A tryptophan on a strand of the target is the landmark of this binding site, which also takes in nearby helices and charged loops. The target is an oxidoreductase molybdopterin binding domain-containing protein from Pseudonocardiaceae, and its partner is a 64-residue minibinder. Every structure and outcome here reflects a computed view of the interface, and none was measured in a laboratory.

Target sequence: MSSFAGIPTQRTPLSEDQVLVTGDINHEWVFRTSHLDAHARDPVNVQYRTTRVREVHQVQGVPLHDVLGRVGLRTSEGSKMDELSFVVVASSTDGYRVLLSWAEVDPEFGACSALLATRYNGRLLTRPTLVTPRDGRASRYVRDVARLEITRFGVGRS

Starting binder: HVITARDVFQSKSRRERYRMFLKFARGKAHGAGRSLASLSRAELRRLWRGFLVFAQDPAMEVRQ

The predicted pose of the binder on its target:
């Protein structure tokens, strides 16, 4: 019965540099931070306030809307604006989470400048950091993003 | 074998690909402060080429 010992009982674990894209989408996707870094834009400075000081950092990455624009949302048939009912949850390996609406990210709507940073002050990251350059605080920055979940907002809402 | 964004894109109908392109192109135009209708034929050709690269990026893989 050695063949049963070889059958996986669970999905292949993600490697430490991989990010899962999942949710109410046509396919679950995986990417590696180093592969995403190959598409990173020119470095930009981000600024935010901490309790006592203003911090400035240089980041490089890919706009969140570019990454998510490759994803097919599982929208309801017959609704052309159904994507406005979707949210994006970025989750760290340590459980920290930030929610963005799909419309906030979409260039045709909110066009937020959020990006998945692959380099922070020149250093390649193991997992990307979600960065929100227009924010005055870094509370929506998510280090070590392991999961991007795009979920249609609950039943009974319009 | 690994299933990539290219494999998924190539399985789509022409109508689906065109719809994806329109959303891509509207997003790029909007980011530049323009409407899709204001783009020249040369600009649309450039966007189409960029779209094909974008839609078929091997860095994105289907989770098995």
């Amino acid at each position: 019965m050695s063949s049963f010992a070889g059958i996986p009982t669970q999905r292949t674990p993600l490697s430490e540099d991989q990010v899962l894209v999942t949710g109410d989408i046509n396919h679950e996707w995986v990417f590696r931070t180093s592969h995403l870094d190959a598409h990173a834009r020119d470095p930009v400075n981000v600024q935010y306030r901490t309790t006592r000081v203003r911090e400035v950092h240089q980041v490089q990455g890919v706009p969140l809307h570019d990454v998510l624009g490759r994803v097919g949302l599982r929208t309801s048939e017959g609704s052309k604006m159904d994507e406005l009912s979707f949210v994006v949850v970025a989750s760290s390996t340590d459980g920290y989470r930030v929610l963005l609406s799909w419309a906030e990210v979409d260039p045709e709507f909110g066009a937020c400048s959020a990006l998945l940073a692959t380099r922070y002050n020149g250093r390649l990251l193991t997992r990307p950091t979600l960065v929100t350059p227009r924010d005055g605080r870094a509370s929506r920055y998510v280090r070590d993003v392991a999961r991007l979940e795009i979920t249609r907002f609950g039943v009974g809402r319009s | 074998h690994v299933i990539t964004a290219r494999d998924v894109f190539q399985s789509k109908s022409r109508r689906e690909r065109y719809r994806m392109f329109l959303k891509f192109a509207r997003g790029k135009a909007h980011g530049a402060g323009r409407s899709l209708a204001s783009l020249s034929r040369a600009e649309l050709r450039r966007l189409w080429r960029g779209f094909l690269v974008f839609a078929q990026d091997p860095a994105m893989e289907v989770r098995q």

The binder has three helices and a C-terminal tail. Its first helix and tail both rest on that tryptophan, target Trp29, while its second helix reaches the target loop around Asp106 and its third lies near target Asp66 and Arg70. Each trial mutates the running best, initially the starting binder, and is judged against it.

What happens when Asp57Thr is made in the binder's tail? The mutation is predicted to impair binding severely. Asp57 lies against target His39, hydrogen bonds to it and forms a salt bridge with target Arg70. Threonine has no charge and a shorter reach, so it probably cannot serve both partners. The variant has no reliable modelled position, leaving its own contacts unknown.

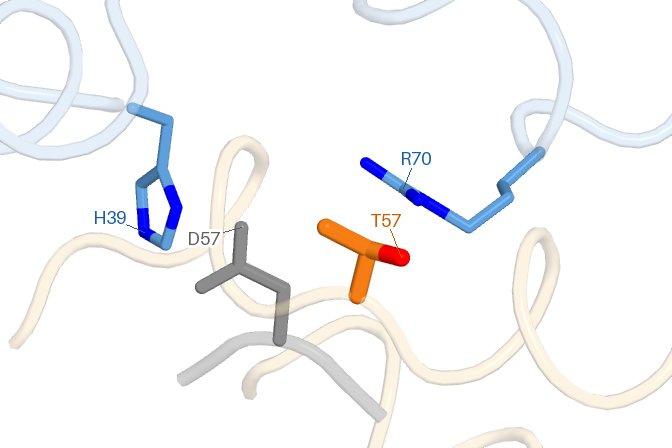
Asp57Thr beside target His39 and Arg70, with the old side chain in gray, the new one in orange and target residues in blue. In every panel, a dashed line is a polar contact in that particular model; some don't hold up in repeat predictions, and the text doesn't count them.

Does Ala59Val, a little further along the tail, make a difference? Predicted binding is essentially unchanged. Binder Ala59 touches target His35, and valine keeps that contact while also reaching Leu36 on the same target helix. There seems to be room for the extra methyl groups but little reward for them, and the mutation is not carried forward.

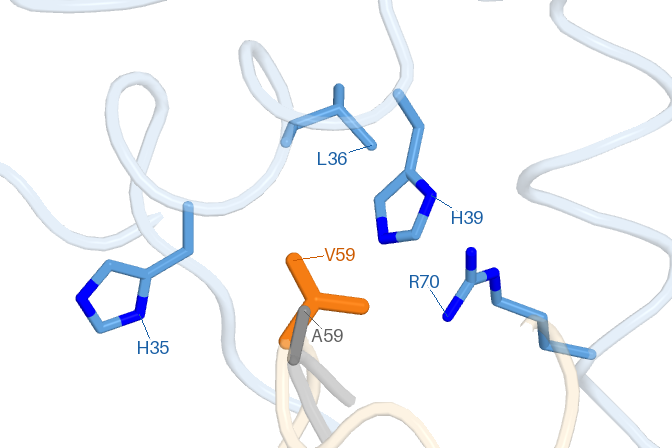
Ala59Val with target His35, Leu36, His39 and Arg70.

How does the tail respond to Val62Lys? A large destabilization of the complex is predicted. Binder Val62 sits against the rings of target His27 and Trp29, a good setting for a compact nonpolar group. The lysine variant cannot be placed with confidence, but a long, flexible, charged side chain is plausibly a poor substitute on that surface.

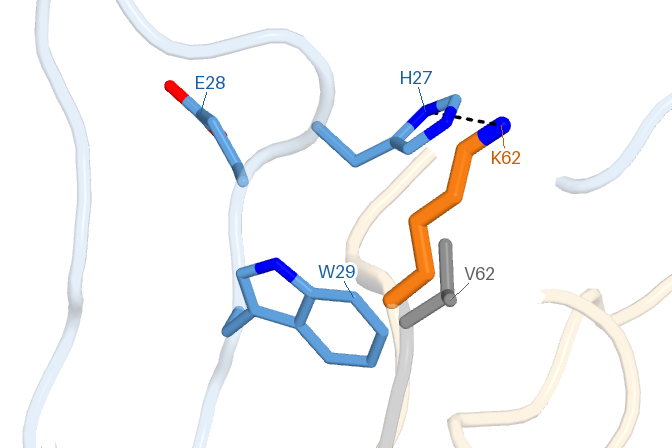
Val62Lys with target His27, Glu28 and Trp29.

What about Val62Ala at the same position? It is predicted to impair binding, though less than lysine does. No dependable pose emerges. Alanine stays nonpolar but lacks the branches with which valine meets target His27 and Trp29, so the two trials together suggest that both size and nonpolar character count here.

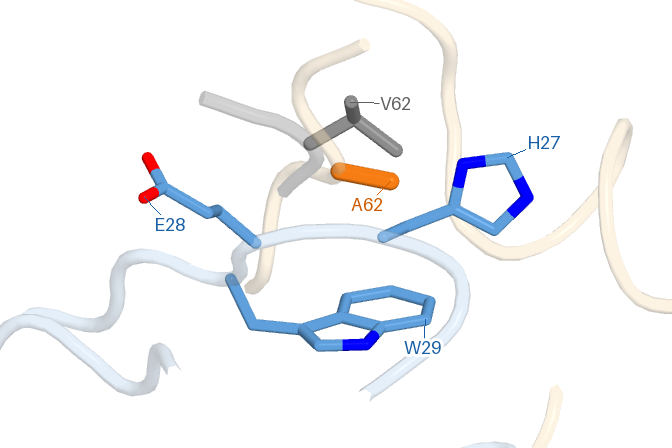
Val62Ala beside target His27, Glu28 and Trp29.

What does Asp57Asn do in the tail? The complex is predicted to be destabilized, less severely than with threonine. Asparagine resembles aspartate in shape and might still hydrogen bond to target His39, although the variant's placement is too uncertain to tell. It cannot form the salt bridge to target Arg70, which suggests that the negative charge itself contributes.

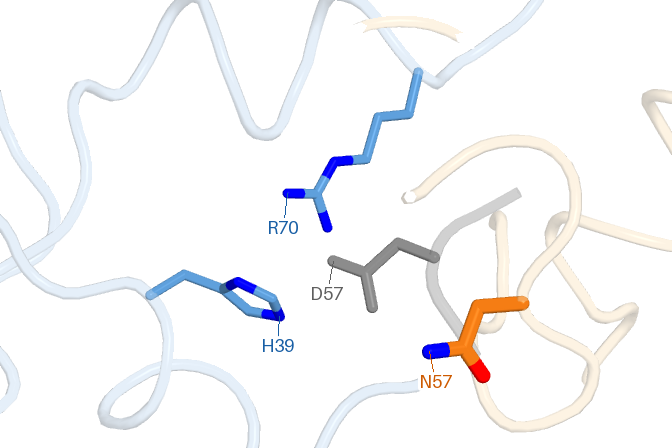
Asp57Asn laid onto the earlier design's pose, with target His39 and Arg70.

How does Arg63Phe fare near the binder's C-terminus? It is predicted to impair binding. Arg63 lies along target Arg11, Leu14, Glu28 and Val30, hydrogen bonds to the backbone of target Thr12, and pairs its own backbone with that of Glu28. Phenylalanine offers nonpolar surface but no side-chain hydrogen bond donor, a possible cause of the loss. Its contacts remain unresolved.

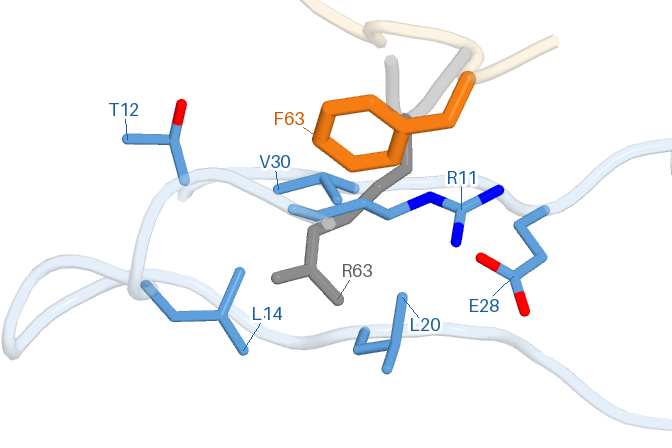
Arg63Phe among target Arg11, Thr12, Leu14, Leu20, Glu28 and Val30.

And if the charge is reversed with Arg63Glu? Binding is predicted to be strongly impaired. Binder Arg63 sits close to the like charge of target Arg11, so an acid might look attractive. However, glutamate cannot donate a hydrogen bond to the target's Thr12 backbone and may be repelled by target Glu28. Without a trustworthy pose, this remains an inference.

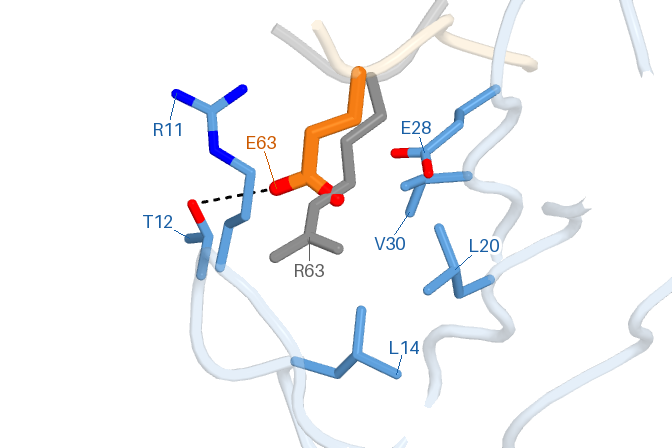
Arg63Glu among target Arg11, Thr12, Leu14, Leu20, Glu28 and Val30.

Where does Arg63Ile leave the design? This mutation is predicted to destabilize the complex, and the binder's position becomes uncertain. Isoleucine could in principle suit target Leu14 and Val30, but it lacks arginine's length and polar tip. Aromatic, acidic and branched replacements all fall short, which points to the value of reaching the backbone of target Thr12.

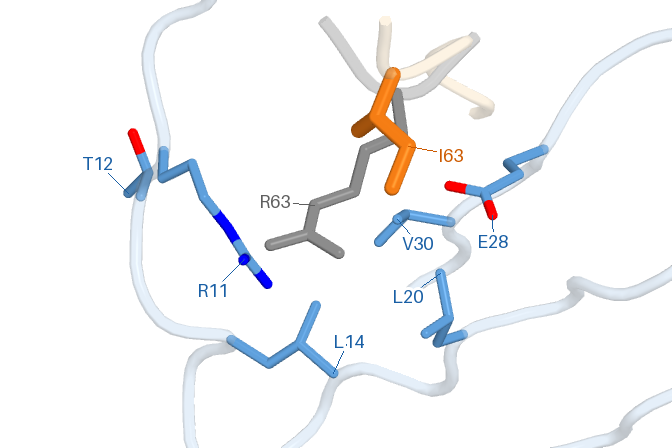
Arg63Ile among target Arg11, Thr12, Leu14, Leu20, Glu28 and Val30.

What follows from Phe54Asp in the binder's third helix? The prediction is a sharp impairment of binding. The Phe54 ring covers target Asp66, Gly69 and Arg70. No convincing arrangement is found for the variant, but aspartate would remove most of that covering surface and could put a negative charge beside Asp66, apparently outweighing any attraction to Arg70.

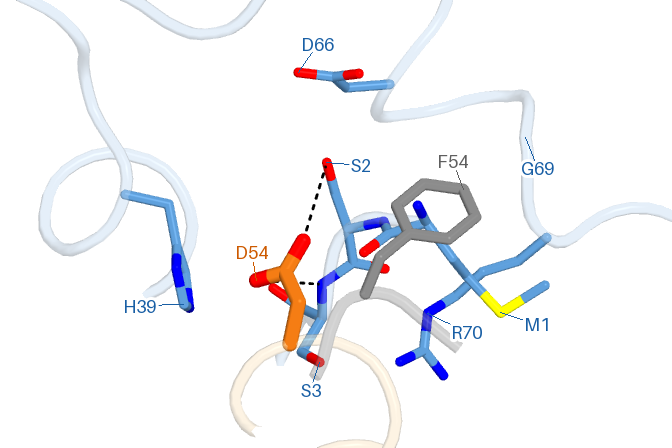
Phe54Asp with nearby target residues, including His39, Asp66, Gly69 and Arg70.

Does Gln64Arg, at the tip of the tail, change anything? It is predicted to destabilize the complex. Binder Gln64 only grazes target Arg11, so there is little direct contact to lose. Repulsion between the two arginines is possible, but the variant is not reliably positioned and the contacts do not settle the cause.

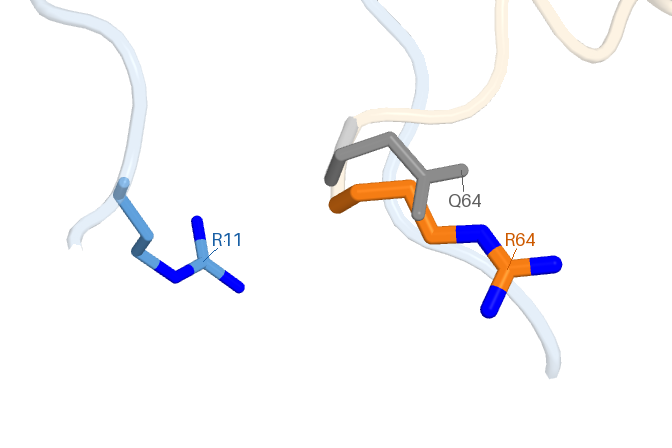
Gln64Arg beside target Arg11.

How does the third helix take Phe54Asn? Predicted binding is greatly impaired, and the bound arrangement is left in doubt. Asparagine is neutral, so charge repulsion cannot explain both this result and that of aspartate. The likelier common cause is the loss of the broad ring that lies over target Asp66, Gly69 and Arg70.

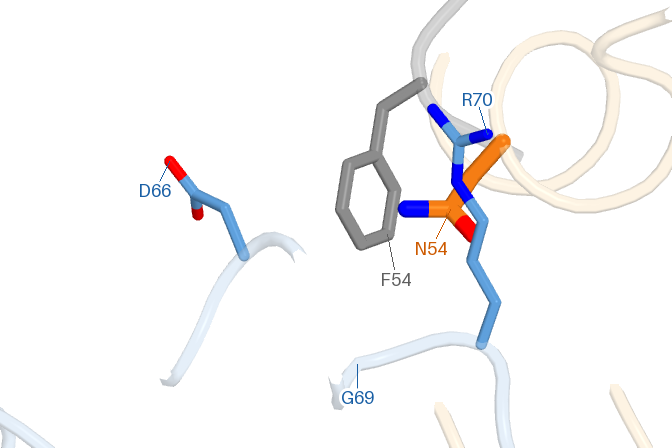
Phe54Asn with target Asp66, Gly69 and Arg70.

What is the effect of Ala5Val in the binder's first helix? It is predicted to destabilize the complex greatly. The methyl group of Ala5 rests directly on target Trp29. Valine's contacts cannot be read with any certainty, but its branched side chain may crowd the indole ring, and it is also less comfortable in a helix than alanine.

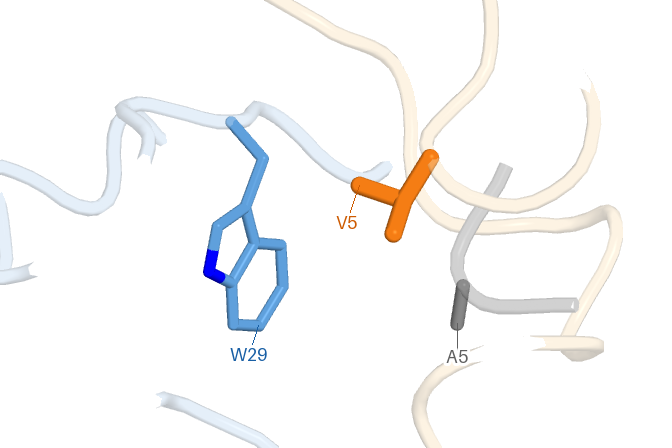
Ala5Val against target Trp29.

What does Met60Phe do in the middle of the tail? It is predicted to improve binding greatly. Methionine touches target Trp29, Phe31 and Arg70, and phenylalanine keeps these while also reaching target Leu36 and Val67. A rigid aromatic ring seems to fill this largely hydrophobic pocket between strand and helices more completely. Elsewhere, binder Lys23 settles against target Glu108 and the backbone of binder Phe54 gains a hydrogen bond to target Arg70, while binder Val62 loses contact with target His27. This variant becomes the running best.

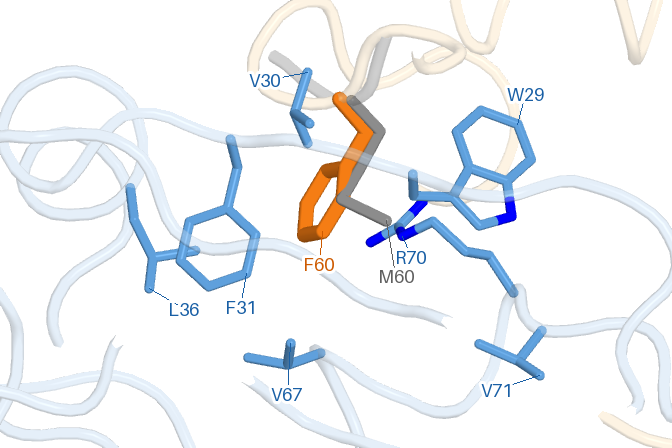
Met60Phe among target Trp29, Val30, Phe31, Leu36, Val67, Arg70 and Val71.

With Phe60 in place, how does Lys23Ala in the second helix fare? Binding is predicted to be heavily impaired. Binder Lys23 forms salt bridges with target Asp106 and Glu108, whereas alanine makes no lasting contact with the target. Binder Val62 regains target His27, but this apparently does little to replace a positive charge facing the acidic loop.

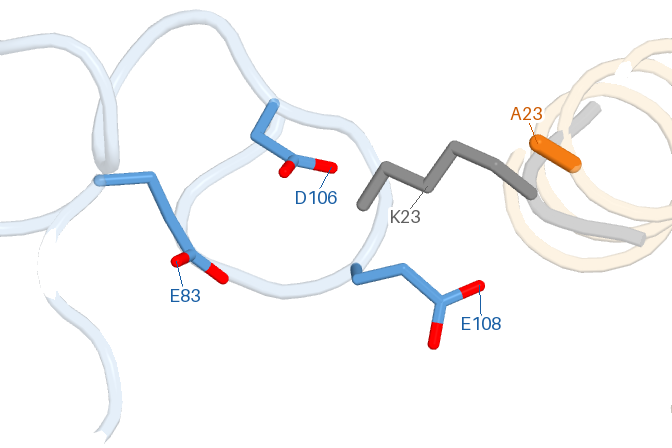
Lys23Ala with target Glu83, Asp106 and Glu108.

What comes of Phe54Arg in the third helix? The complex is predicted to be strongly destabilized. In the running best, Phe54 leans on target Gly69 and Arg70, and its backbone hydrogen bonds to the latter. Arginine gives no credible pose and might repel Arg70. With acidic, neutral polar and basic replacements all doing badly, the nonpolar ring appears to be what matters.

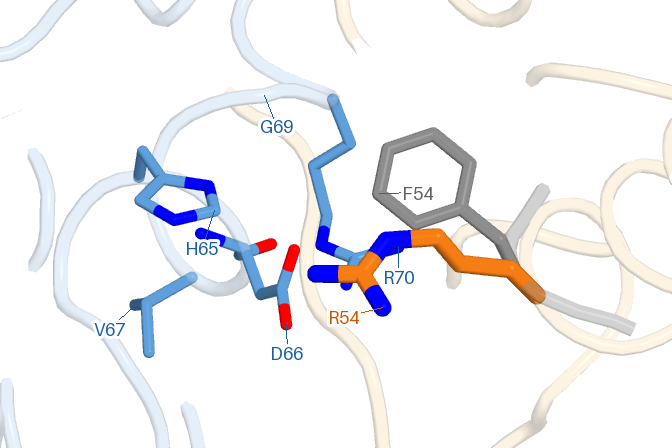
Phe54Arg laid onto the earlier design's pose, with target His65, Asp66, Val67, Gly69 and Arg70.

How does Phe60Lys in the tail compare with the running best? It is predicted to impair binding severely. Phe60 nestles among target Trp29, Phe31, Leu36, Val67 and Arg70. Where lysine would lie is unclear, but taking the same place would mean burying a positive charge among nonpolar groups and beside an arginine, a likely cost that neither methionine nor phenylalanine pays.

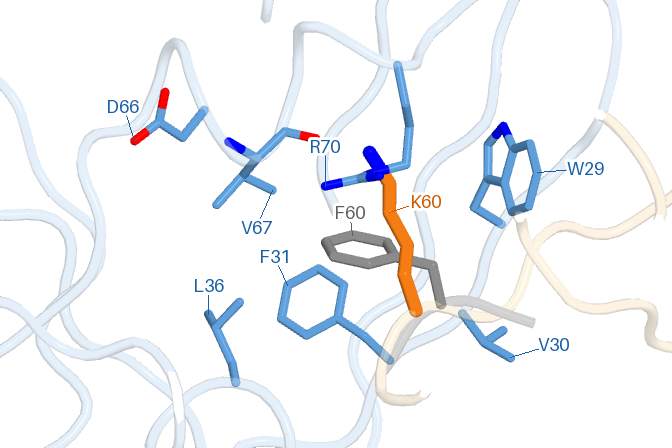
Phe60Lys laid onto the earlier design's pose, with target residues including Trp29, Phe31, Leu36, Val67 and Arg70.

What happens with Asp57Tyr, early in the tail? A large destabilization of the complex is predicted, with no well-defined pose. Tyrosine can hydrogen bond, but its hydroxyl probably extends too far to copy aspartate's bond to target His39. Like threonine and asparagine, it also lacks the charge to pair with target Arg70.

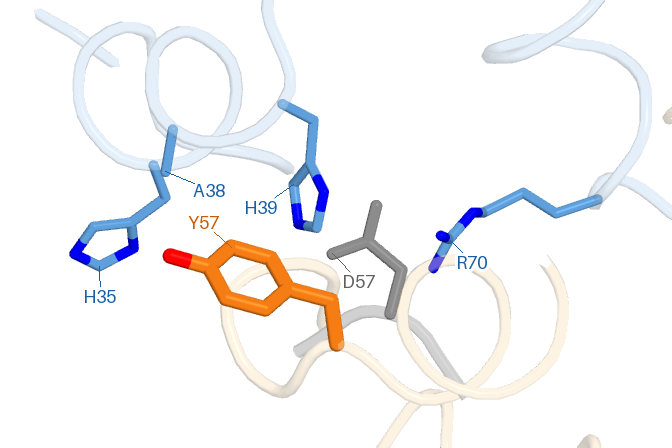
Asp57Tyr with target His35, Ala38, His39 and Arg70.

Does Gly50Arg in the third helix alter the picture? It is predicted to stabilize the complex and joins Met60Phe in the running best. Binder Gly50 has no persistent target contact, and arginine merely comes near the like charge of target Arg41, so local contacts do not explain the gain. Replacing a flexible glycine may steady the helix. The binder's second helix also shifts its contacts: Phe24 meets target Asp66, Arg26 meets target Pro107, and His30 hydrogen bonds to the backbone of target Ala111. Meanwhile, target Glu108 loses its salt bridges to binder Lys23 and Arg26, along with its packing against the latter.

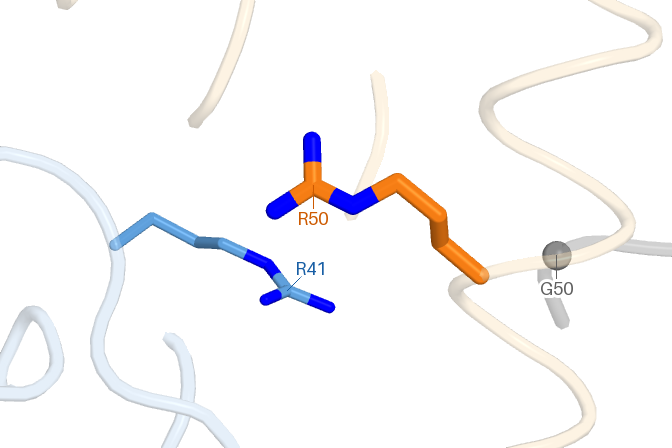
Gly50Arg beside target Arg41.

What about Val53Ala, one turn along the same helix? Predicted binding stays about level. Valine and alanine both just brush target His39, so this side chain seems to contribute little. Binder Phe54 gains contact with target Val67, and binder Lys28 moves near the like charge of target Arg41. The running best keeps its valine.

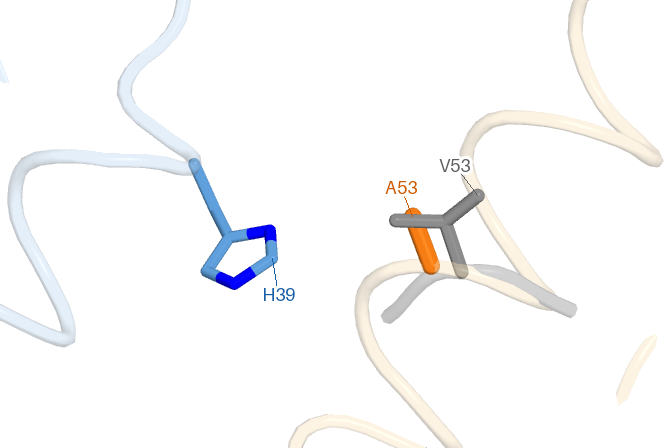
Val53Ala beside target His39.

The best design overall carries Met60Phe and Gly50Arg. Its interface is modelled with confidence, and it is predicted to bind far better than the starting binder.

Its sequence: HVITARDVFQSKSRRERYRMFLKFARGKAHGAGRSLASLSRAELRRLWRRFLVFAQDPAFEVRQ

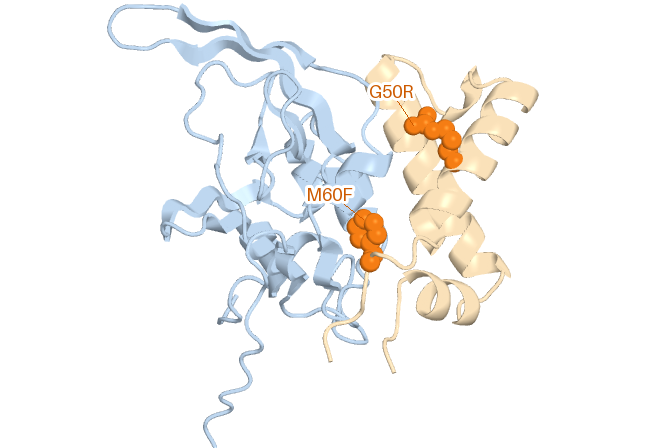
The whole final complex, with the target in pale blue, the binder in pale orange and the side chains introduced by Gly50Arg and Met60Phe as orange spheres.

Against this target, the predictions favor aromatic rings at binder positions 60 and 54, the first in the hydrophobic pocket by target Phe31 and Leu36, the second over target Asp66 and Arg70. Around target Trp29 they favor closely fitted nonpolar groups, with a small alanine at binder position 5 and a branched valine at 62.

The preferred polar residues of the binder are Asp57 by target His39 and Arg70, Lys23 facing target Asp106, and Arg63 reaching the backbone of target Thr12, while the tail's backbone pairs with target Glu28 and Val30. Arginine is favored over glycine at binder position 50, possibly for the helix's sake, and positions 53 and 59 accept either alanine or valine. The predictions argue against polar or charged replacements at the nonpolar contacts, extra bulk at position 5, a smaller side chain at 62, arginine at 64, and removing or reversing the charges at 23, 57 and 63.